A nanobody against a Polyangium sensory rhodopsin transducer

Target sequence: MSKPAGCKRWSVAEGHVAKRADGAEPDGANDVLWLLNASTHEAHVEIMVYFEHRAPAGPYRLTLLPERSRRVRWQDLEGPEPLPIGTDFASVIESDVPIVVQYTRVGAGGGGAMTTIAHSERCGM

Starting nanobody sequence: QLQLVESGGGLVQAGGSMRLSCAASRNIYFDYMGWHRQAPGKQRELVAKIYDGTISYADSVKGRFTISRDNTKNTVYLQMNSLKVEDTAVYYCAASFKFSPTWYWGQGTQVTVSS

In silico complex, binder last:
């Protein structure tokens, strides 16, 4: 019996929305979440964001279609408040069906990208 | 269409009290109900929320403001005591359903605190 790939709870201890050098609106090129829903059901995702010096923000909510992936920029999330520009934060990501979460940071100076699988919990369900 | 309607704002002297109410037009359970405010020239900020049964406050209002809700009426309240001029803002009610990407906002109610 095949199981959908992934886990229902993930965390990323790093996150940032960078201000562009030209003063344009932030463009999430520096930090993105890659989300995979390999299941045959919609995945309903909630994200809570945590800061060093203020109360958490959230929930931020989104939907992943069945059998699809999605690239998510922090500034594209809809929630109770926009995420602050230029502030470091962490996140906890929950889904009602198993998903896979990968975090990518693109280097500001035209350097490479660094990527990691997020920390996972509630796998194999 | 679901609507949130705030009431209770107005003018009050510093040190005074005021109570805001926000009622939903339909009897639907929200797992998030909260109050946000926006002062002139500033970004909208959280004041107080009830989310998944947990109450949270902005540091600037702790001990002075109390949020509560009546689930039988789908109504959330904000009791504001010891008001300061710095509390002057438009106050917005916000609500959302668990795992729904949609956010509902009220039209806002003005609270003005005079010295």
């Amino acid at each position: 019996m095949s199981k959908p790939a992934g886990c229902k709870r993930w965390s990323v201890a790093e996150g940032h929305v960078a201000k562009r050098a030209d003063g344009a609106e932030p463009d999430g090129a520096n930090d993105v979440l890659w989300l995979l829903n390999a299941s045959t059901h919609e995945a309903h995702v909630e994200i809570m964001v945590y800061f060093e010096h203020r109360a958490p923000a959230g929930p931020y909510r989104l939907t992943l279609l069945p059998e699809r992936s999605r690239r998510v920029r922090w500034q594209d999330l809809e929630g109770p408040e926009p995420l602050p520009i230029g502030t470091d934060f962490a996140s906890v990501i929950e889904s009602d069906v198993p998903i896979v979460v990968q975090y990518t940071r693109v280097g500001a100076g035209g350097g490479g990208a660094m990527t990691t699988i997020a920390h996972s919990e509630r796998c194999g369900m | 269409q679901l609507q949130l309607v705030e009431s209770g704002g107005g003018l009050v002297q510093a040190g005074g009290s005021m109570r805001l109410s926000c009622a939903a037009s339909r009897n639907i359970y929200f797992d998030y109900m909260g109050w946000h405010r926006q002062a002139p020239g500033k970004q909208r900020e959280l004041v107080a929320k009830i989310y998944d049964g947990t109450i949270s406050y902005a540091d600037s209002v702790k001990g002075r403001f109390t949020i509560s809700r009546d689930n039988t009426k789908n109504t959330v309240y904000l009791q504001m005591n010891s008001l300061k001029v710095e509390d002057t803002a438009v106050y917005y009610c916000a609500a959302s359903f668990k795992f729904s990407p949609t956010w509902y906002w009220g039209q806002g109610t003005q609270v003005t605190v005079s010295s």

The site on the transducer combines strands, carrying H44, E46, M48, R61 and E94, with proline-rich loops around P56, P59 and P80. The starting nanobody meets it with all three complementarity-determining regions (CDRs) and a little framework. Numbering is sequential along each chain and follows no antibody scheme. All structures and binding effects here are computed, not measured, and may be mistaken. Each trial alters the nanobody and is compared with the parent sequence, the best design up to that point.

Trial 1 makes W103→N in CDR3, and predicted binding is reduced. The tryptophan lies against target P59, G79 and P80, whereas the asparagine variant cannot be placed reliably. A small polar side chain probably covers these proline rings poorly.

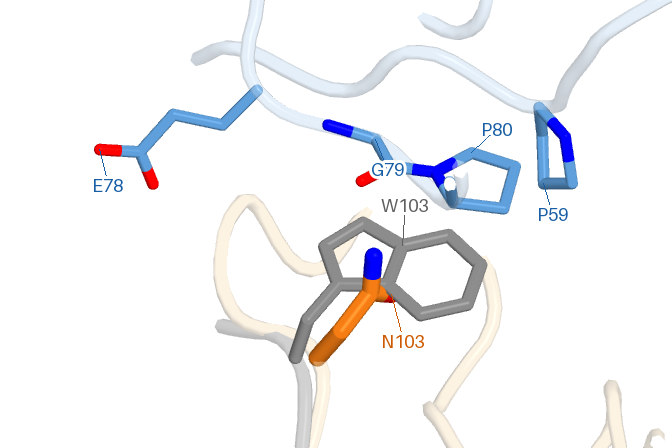
W103→N overlaid on the parent pose near target P59, G79 and P80, with the old side chain gray, the new one orange and target residues blue. Dashes in these pictures mark polar contacts in a single prediction; the text counts only contacts that most of the models share.

Trial 2, Y32→R/Y51→N/K98→D, gives a much poorer predicted binder with no dependable pose. In the parent, both tyrosines rest on target P59, and Y51 in CDR2 also touches target M48 and hydrogen-bonds to target E46. Losing two rings could be costly, but their effects cannot be separated from the charge reversal in CDR3.

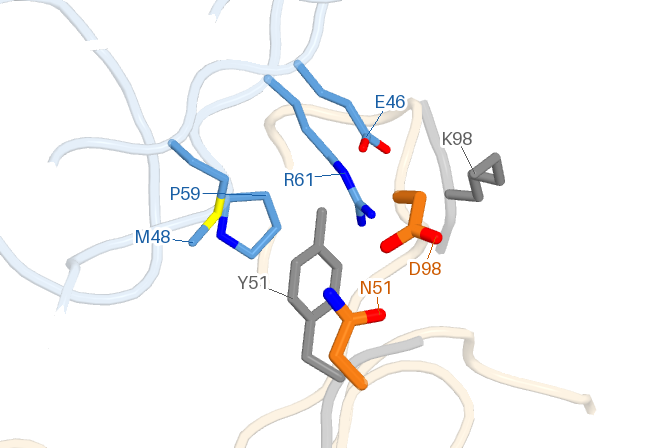
Y51→N and K98→D overlaid on the parent pose near target E46, M48, P59 and R61.

In trial 3, S96→N has a positive predicted effect. Both side chains hydrogen-bond from CDR3 to target R61, while binder F99 loses its backbone hydrogen bond to target E46, so the contacts do not explain the gain. This variant becomes the parent sequence.

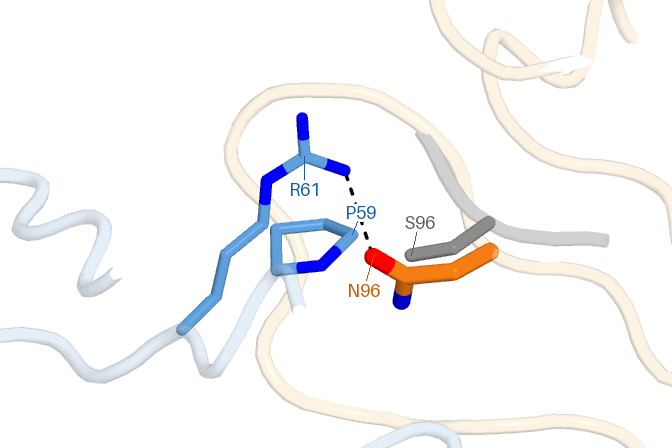
S96→N beside target P59 and R61.

Trial 4, Y32→F, leaves predicted binding essentially unchanged. Either CDR1 ring sits against target P59 and P80, suggesting that the hydroxyl adds little. Among other shifts, framework L46 reaches target E81 while framework H36 and W105 leave target P80. The parent keeps its tyrosine.

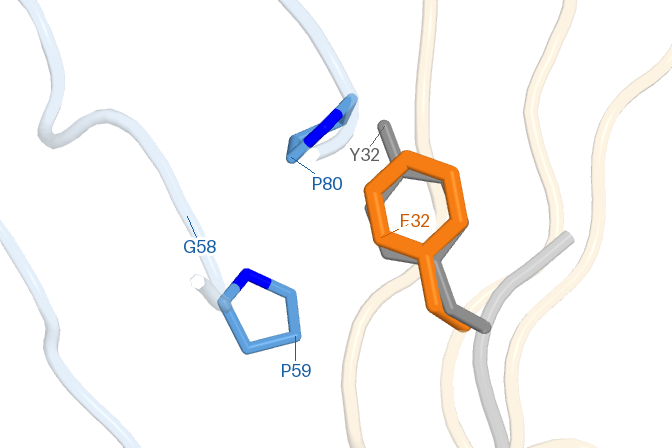
Y32→F beside target G58, P59 and P80.

With N96→G, trial 5 ranks worse. Glycine has no side chain to hydrogen-bond to target R61 and may also loosen CDR3. New contacts from binder K49 to target P56 and binder P101 to target R61 apparently do not compensate.

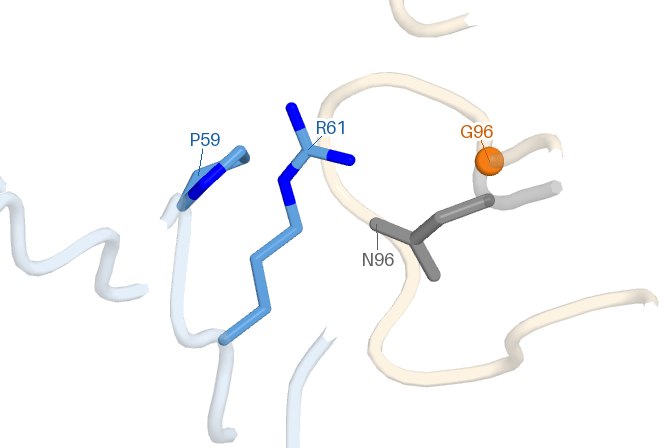
N96→G beside target P59 and R61.

Trial 6 introduces S56→Y in CDR2 and ranks about the same. The serine has no lasting contact, whereas tyrosine reaches target P56, whose backbone also gains a hydrogen bond from binder K49. Added contacts alone need not improve a design, and the substitution is not kept.

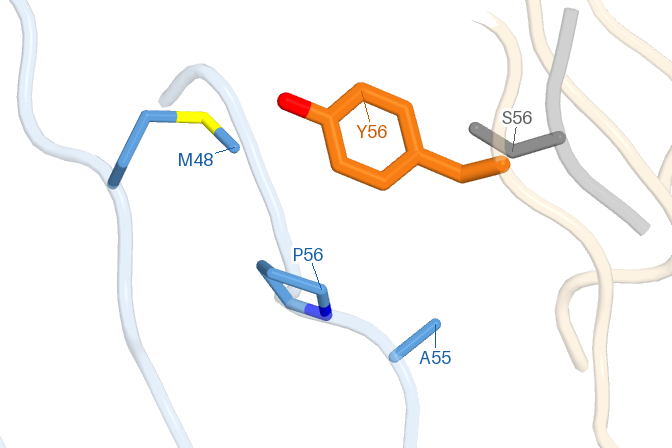
S56→Y beside target M48, A55 and P56.

In trial 7, Y51→E sharply reduces predicted binding, and the pose becomes uncertain. The substitution removes the ring that covers target M48 and P59 and the hydroxyl that donates a hydrogen bond to target E46. A carboxylate here would probably repel that glutamate as well.

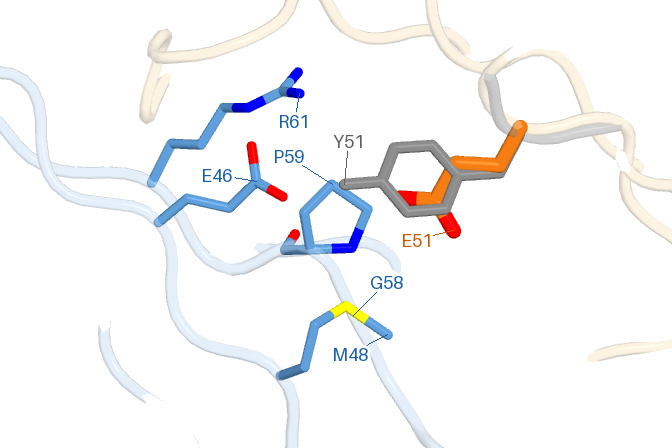
Y51→E overlaid on the parent pose near target E46, M48 and P59.

The trial 8 variant, K98→F, is expected to be a much weaker binder. This CDR3 lysine only grazes target R61, and the variant has no reliable pose, so direct contacts explain little. A positive charge may be useful near the target's acidic strand residues.

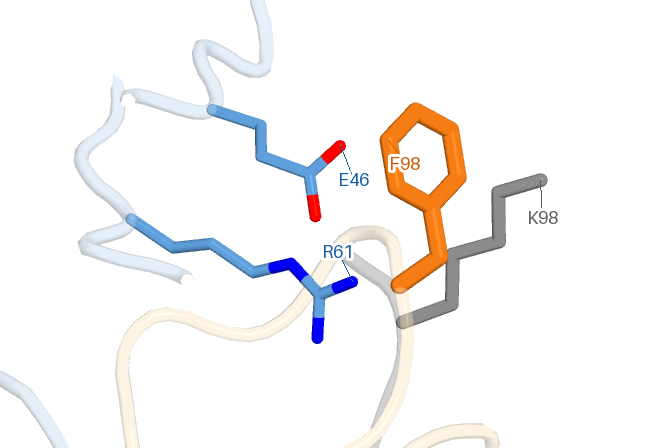
K98→F beside target E46 and R61.

Trial 9 combines K49→I/Y51→S/W103→Y, and the predicted effect is strongly negative. Isoleucine cannot replace the lysine's hydrogen bond to the backbone of target G58, serine lacks the ring that meets target M48 and P59, and tyrosine offers a smaller, more polar ring to the loop around target P80. No clear pose emerges, and no single substitution can be blamed.

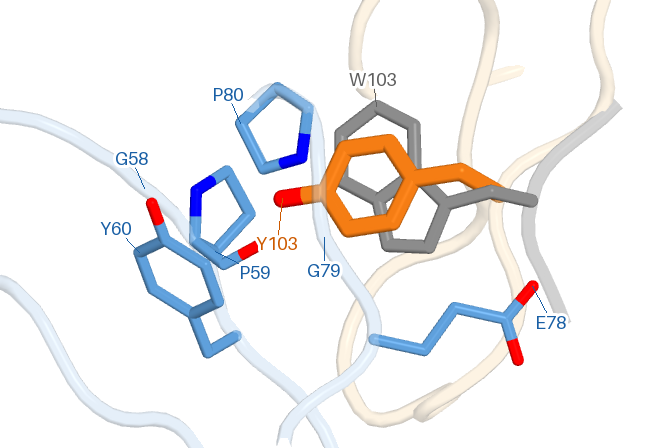
W103→Y overlaid on the parent pose near target P59, E78, G79 and P80.

Trial 10, P101→G, ranks far worse. The proline only brushes target R61, L62, T63 and E78, yet the glycine variant cannot be placed with confidence. Proline restricts the backbone and glycine frees it, so the likely cost is in the shape of CDR3.

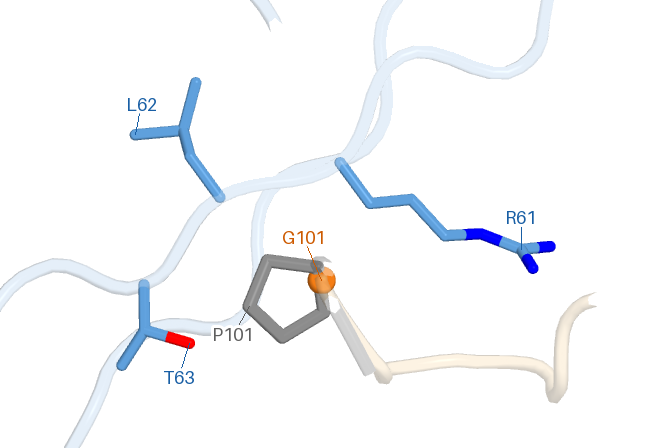
P101→G beside target R61, L62 and T63.

In trial 11, D31→G/Y51→K/T102→H gives a far poorer predicted binder with an unresolved pose. It removes both the CDR1 aspartate that forms a salt bridge with target R61 and the tyrosine spanning target E46, M48 and P59. Binder T102 has no stable contact, making the other two changes likelier causes, though none is isolated.

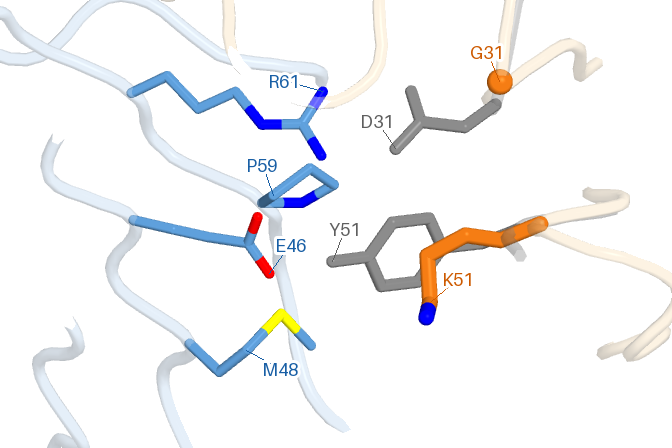
Y51→K and D31→G overlaid on the parent pose near target E46, M48, P59 and R61.

Trial 12 makes F97→Y/F99→E/P101→Y in CDR3, and predicted binding is greatly reduced, with no trustworthy pose. Binder F97 holds target R61 through its backbone, as tyrosine could in principle. More plausible costs are trading the ring on target H44 for an acid and losing the proline's rigidity.

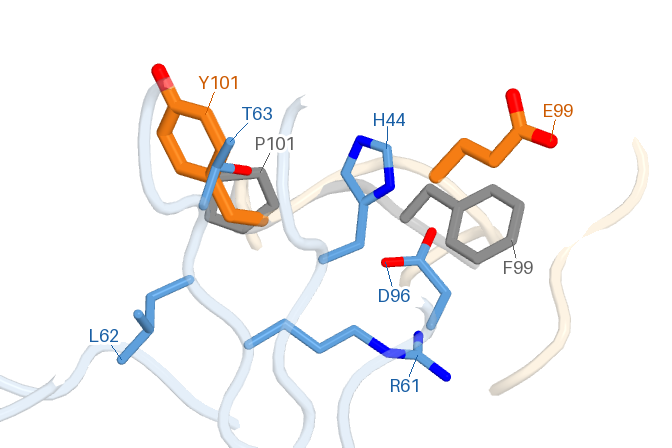
P101→Y and F99→E overlaid on the parent pose near target H44, R61, T63 and D96.

The predicted effect of S100→R in trial 13 is negative. Both residues make only glancing contact with target R61, so no lost interaction accounts for it. Repulsion between the two arginines is one possibility.

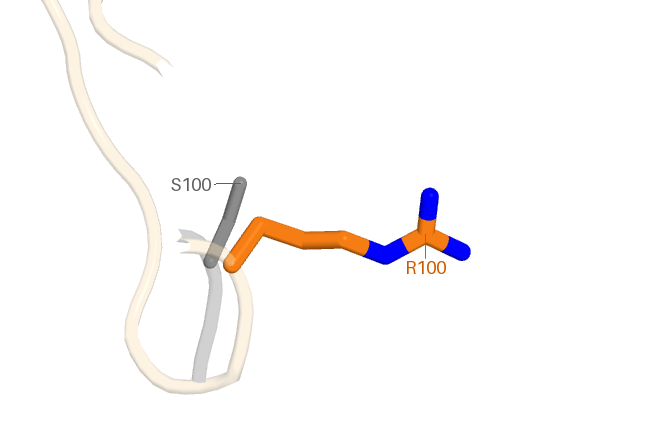
S100→R, with no target residue close enough to be drawn.

Trial 14 takes K98→D alone and ranks far worse, again without a settled pose. This substitution could therefore have been enough to spoil trial 2. Although the lysine scarcely meets target R61, both an aromatic and an acidic replacement fare badly, consistent with a role for its positive charge near target E46.

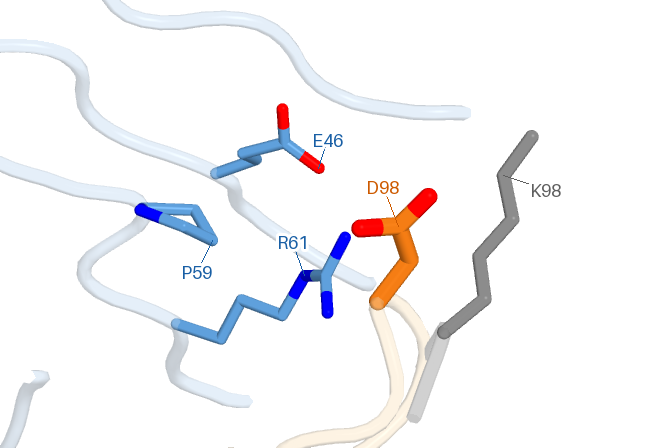
K98→D overlaid on the parent pose near target E46, P59 and R61.

With D31→S, the trial 15 variant is expected to be a far weaker binder. The charge that pairs with target R61 is gone, and the placement becomes doubtful. Serine may be too short to offer that arginine a hydrogen bond instead.

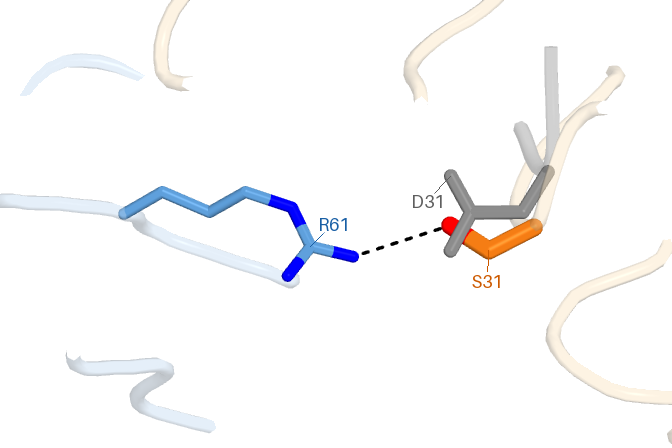
D31→S beside target R61.

Trial 16 combines D31→N/S56→Y/W103→F, and predicted binding is improved. Binder N31 hydrogen-bonds to target R61 in place of the salt bridge, suggesting that reach and polarity matter more here than charge. Binder Y56 rests on target P56, and binder F103 still covers target P59, G79 and P80, though no longer E78. Elsewhere, binder K49 gains a hydrogen bond to the target P56 backbone and a salt bridge with target E81, and binder Y51 settles against target E46. S56→Y alone was neutral and the other two are untested singly, so the credit belongs to the set. All three enter the parent sequence.

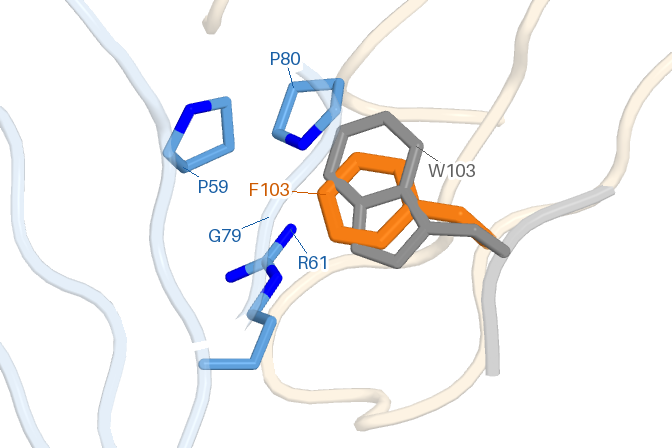
W103→F, with the old binder overlaid on the new pose, near target P59, R61, G79 and P80.

In trial 17, Y56→F/S100→E/P101→E has a strongly negative predicted effect. Binder F56 touches target M48 as well as P56, binder E100 keeps a backbone hydrogen bond to target R61, and binder E101 meets target R61 and L62 and hydrogen-bonds to target T63. Binder Y51 loses its packing against target E46, but the contacts hardly explain so large a drop. Losing the proline or adding two acids near an acidic surface may be responsible.

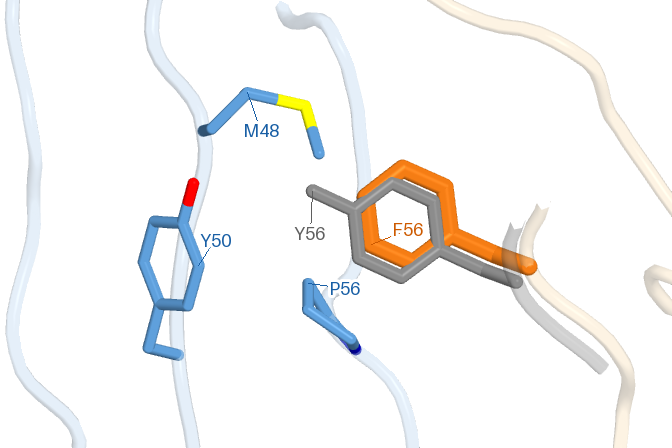
Y56→F beside target M48, Y50 and P56.

Trial 18, N96→S, gives a better predicted binder and is kept. The restored serine still hydrogen-bonds to target R61, while binder N31 gains a hydrogen bond to target E46 and framework L46 reaches target E81. Since trial 3 favored the opposite change, the preference here appears to depend on the surrounding substitutions.

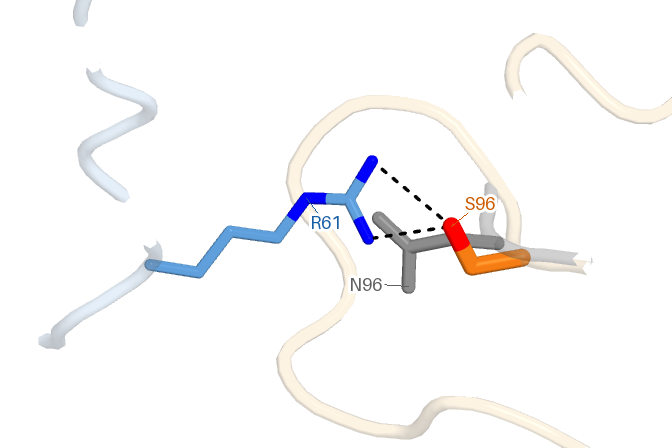
N96→S beside target R61.

The best design overall is that of trial 18. It differs from the start by D31→N/S56→Y/W103→F, ranks far better, and has a confidently predicted interface.

Final nanobody sequence: QLQLVESGGGLVQAGGSMRLSCAASRNIYFNYMGWHRQAPGKQRELVAKIYDGTIYYADSVKGRFTISRDNTKNTVYLQMNSLKVEDTAVYYCAASFKFSPTFYWGQGTQVTVSS

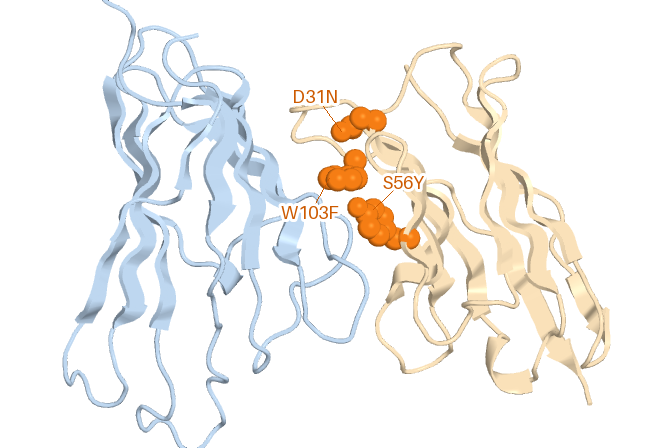
The final complex, with the target pale blue, the binder pale orange and the changed side chains N31, Y56 and F103 as orange spheres.

The predictions favor a binder that covers this target's prolines with aromatic rings: Y32 and F103 on target P59 and P80, Y56 on target P56, and Y51 on target M48 and P59, with its hydroxyl bonded to target E46. For target R61 they favor hydrogen-bond partners, namely asparagine or aspartate at binder position 31, serine or asparagine at 96 depending on context, and the backbone of binder F97 and S100.

They also favor lysines facing the target's acids. In the final model, binder K49 pairs with target E81 and bonds to the backbone of target P56 and G58, while binder K98 pairs with target E46 and E94. Beside it, the ring of binder F99 lies across the strands at target H44 and E46, and binder P101 probably holds CDR3 in shape. The changes to avoid, by these predictions, are non-aromatic residues at binder positions 51 and 103, serine at 31, glycine at 96, arginine at 100, added acids in CDR3, and the loss of K98 or P101.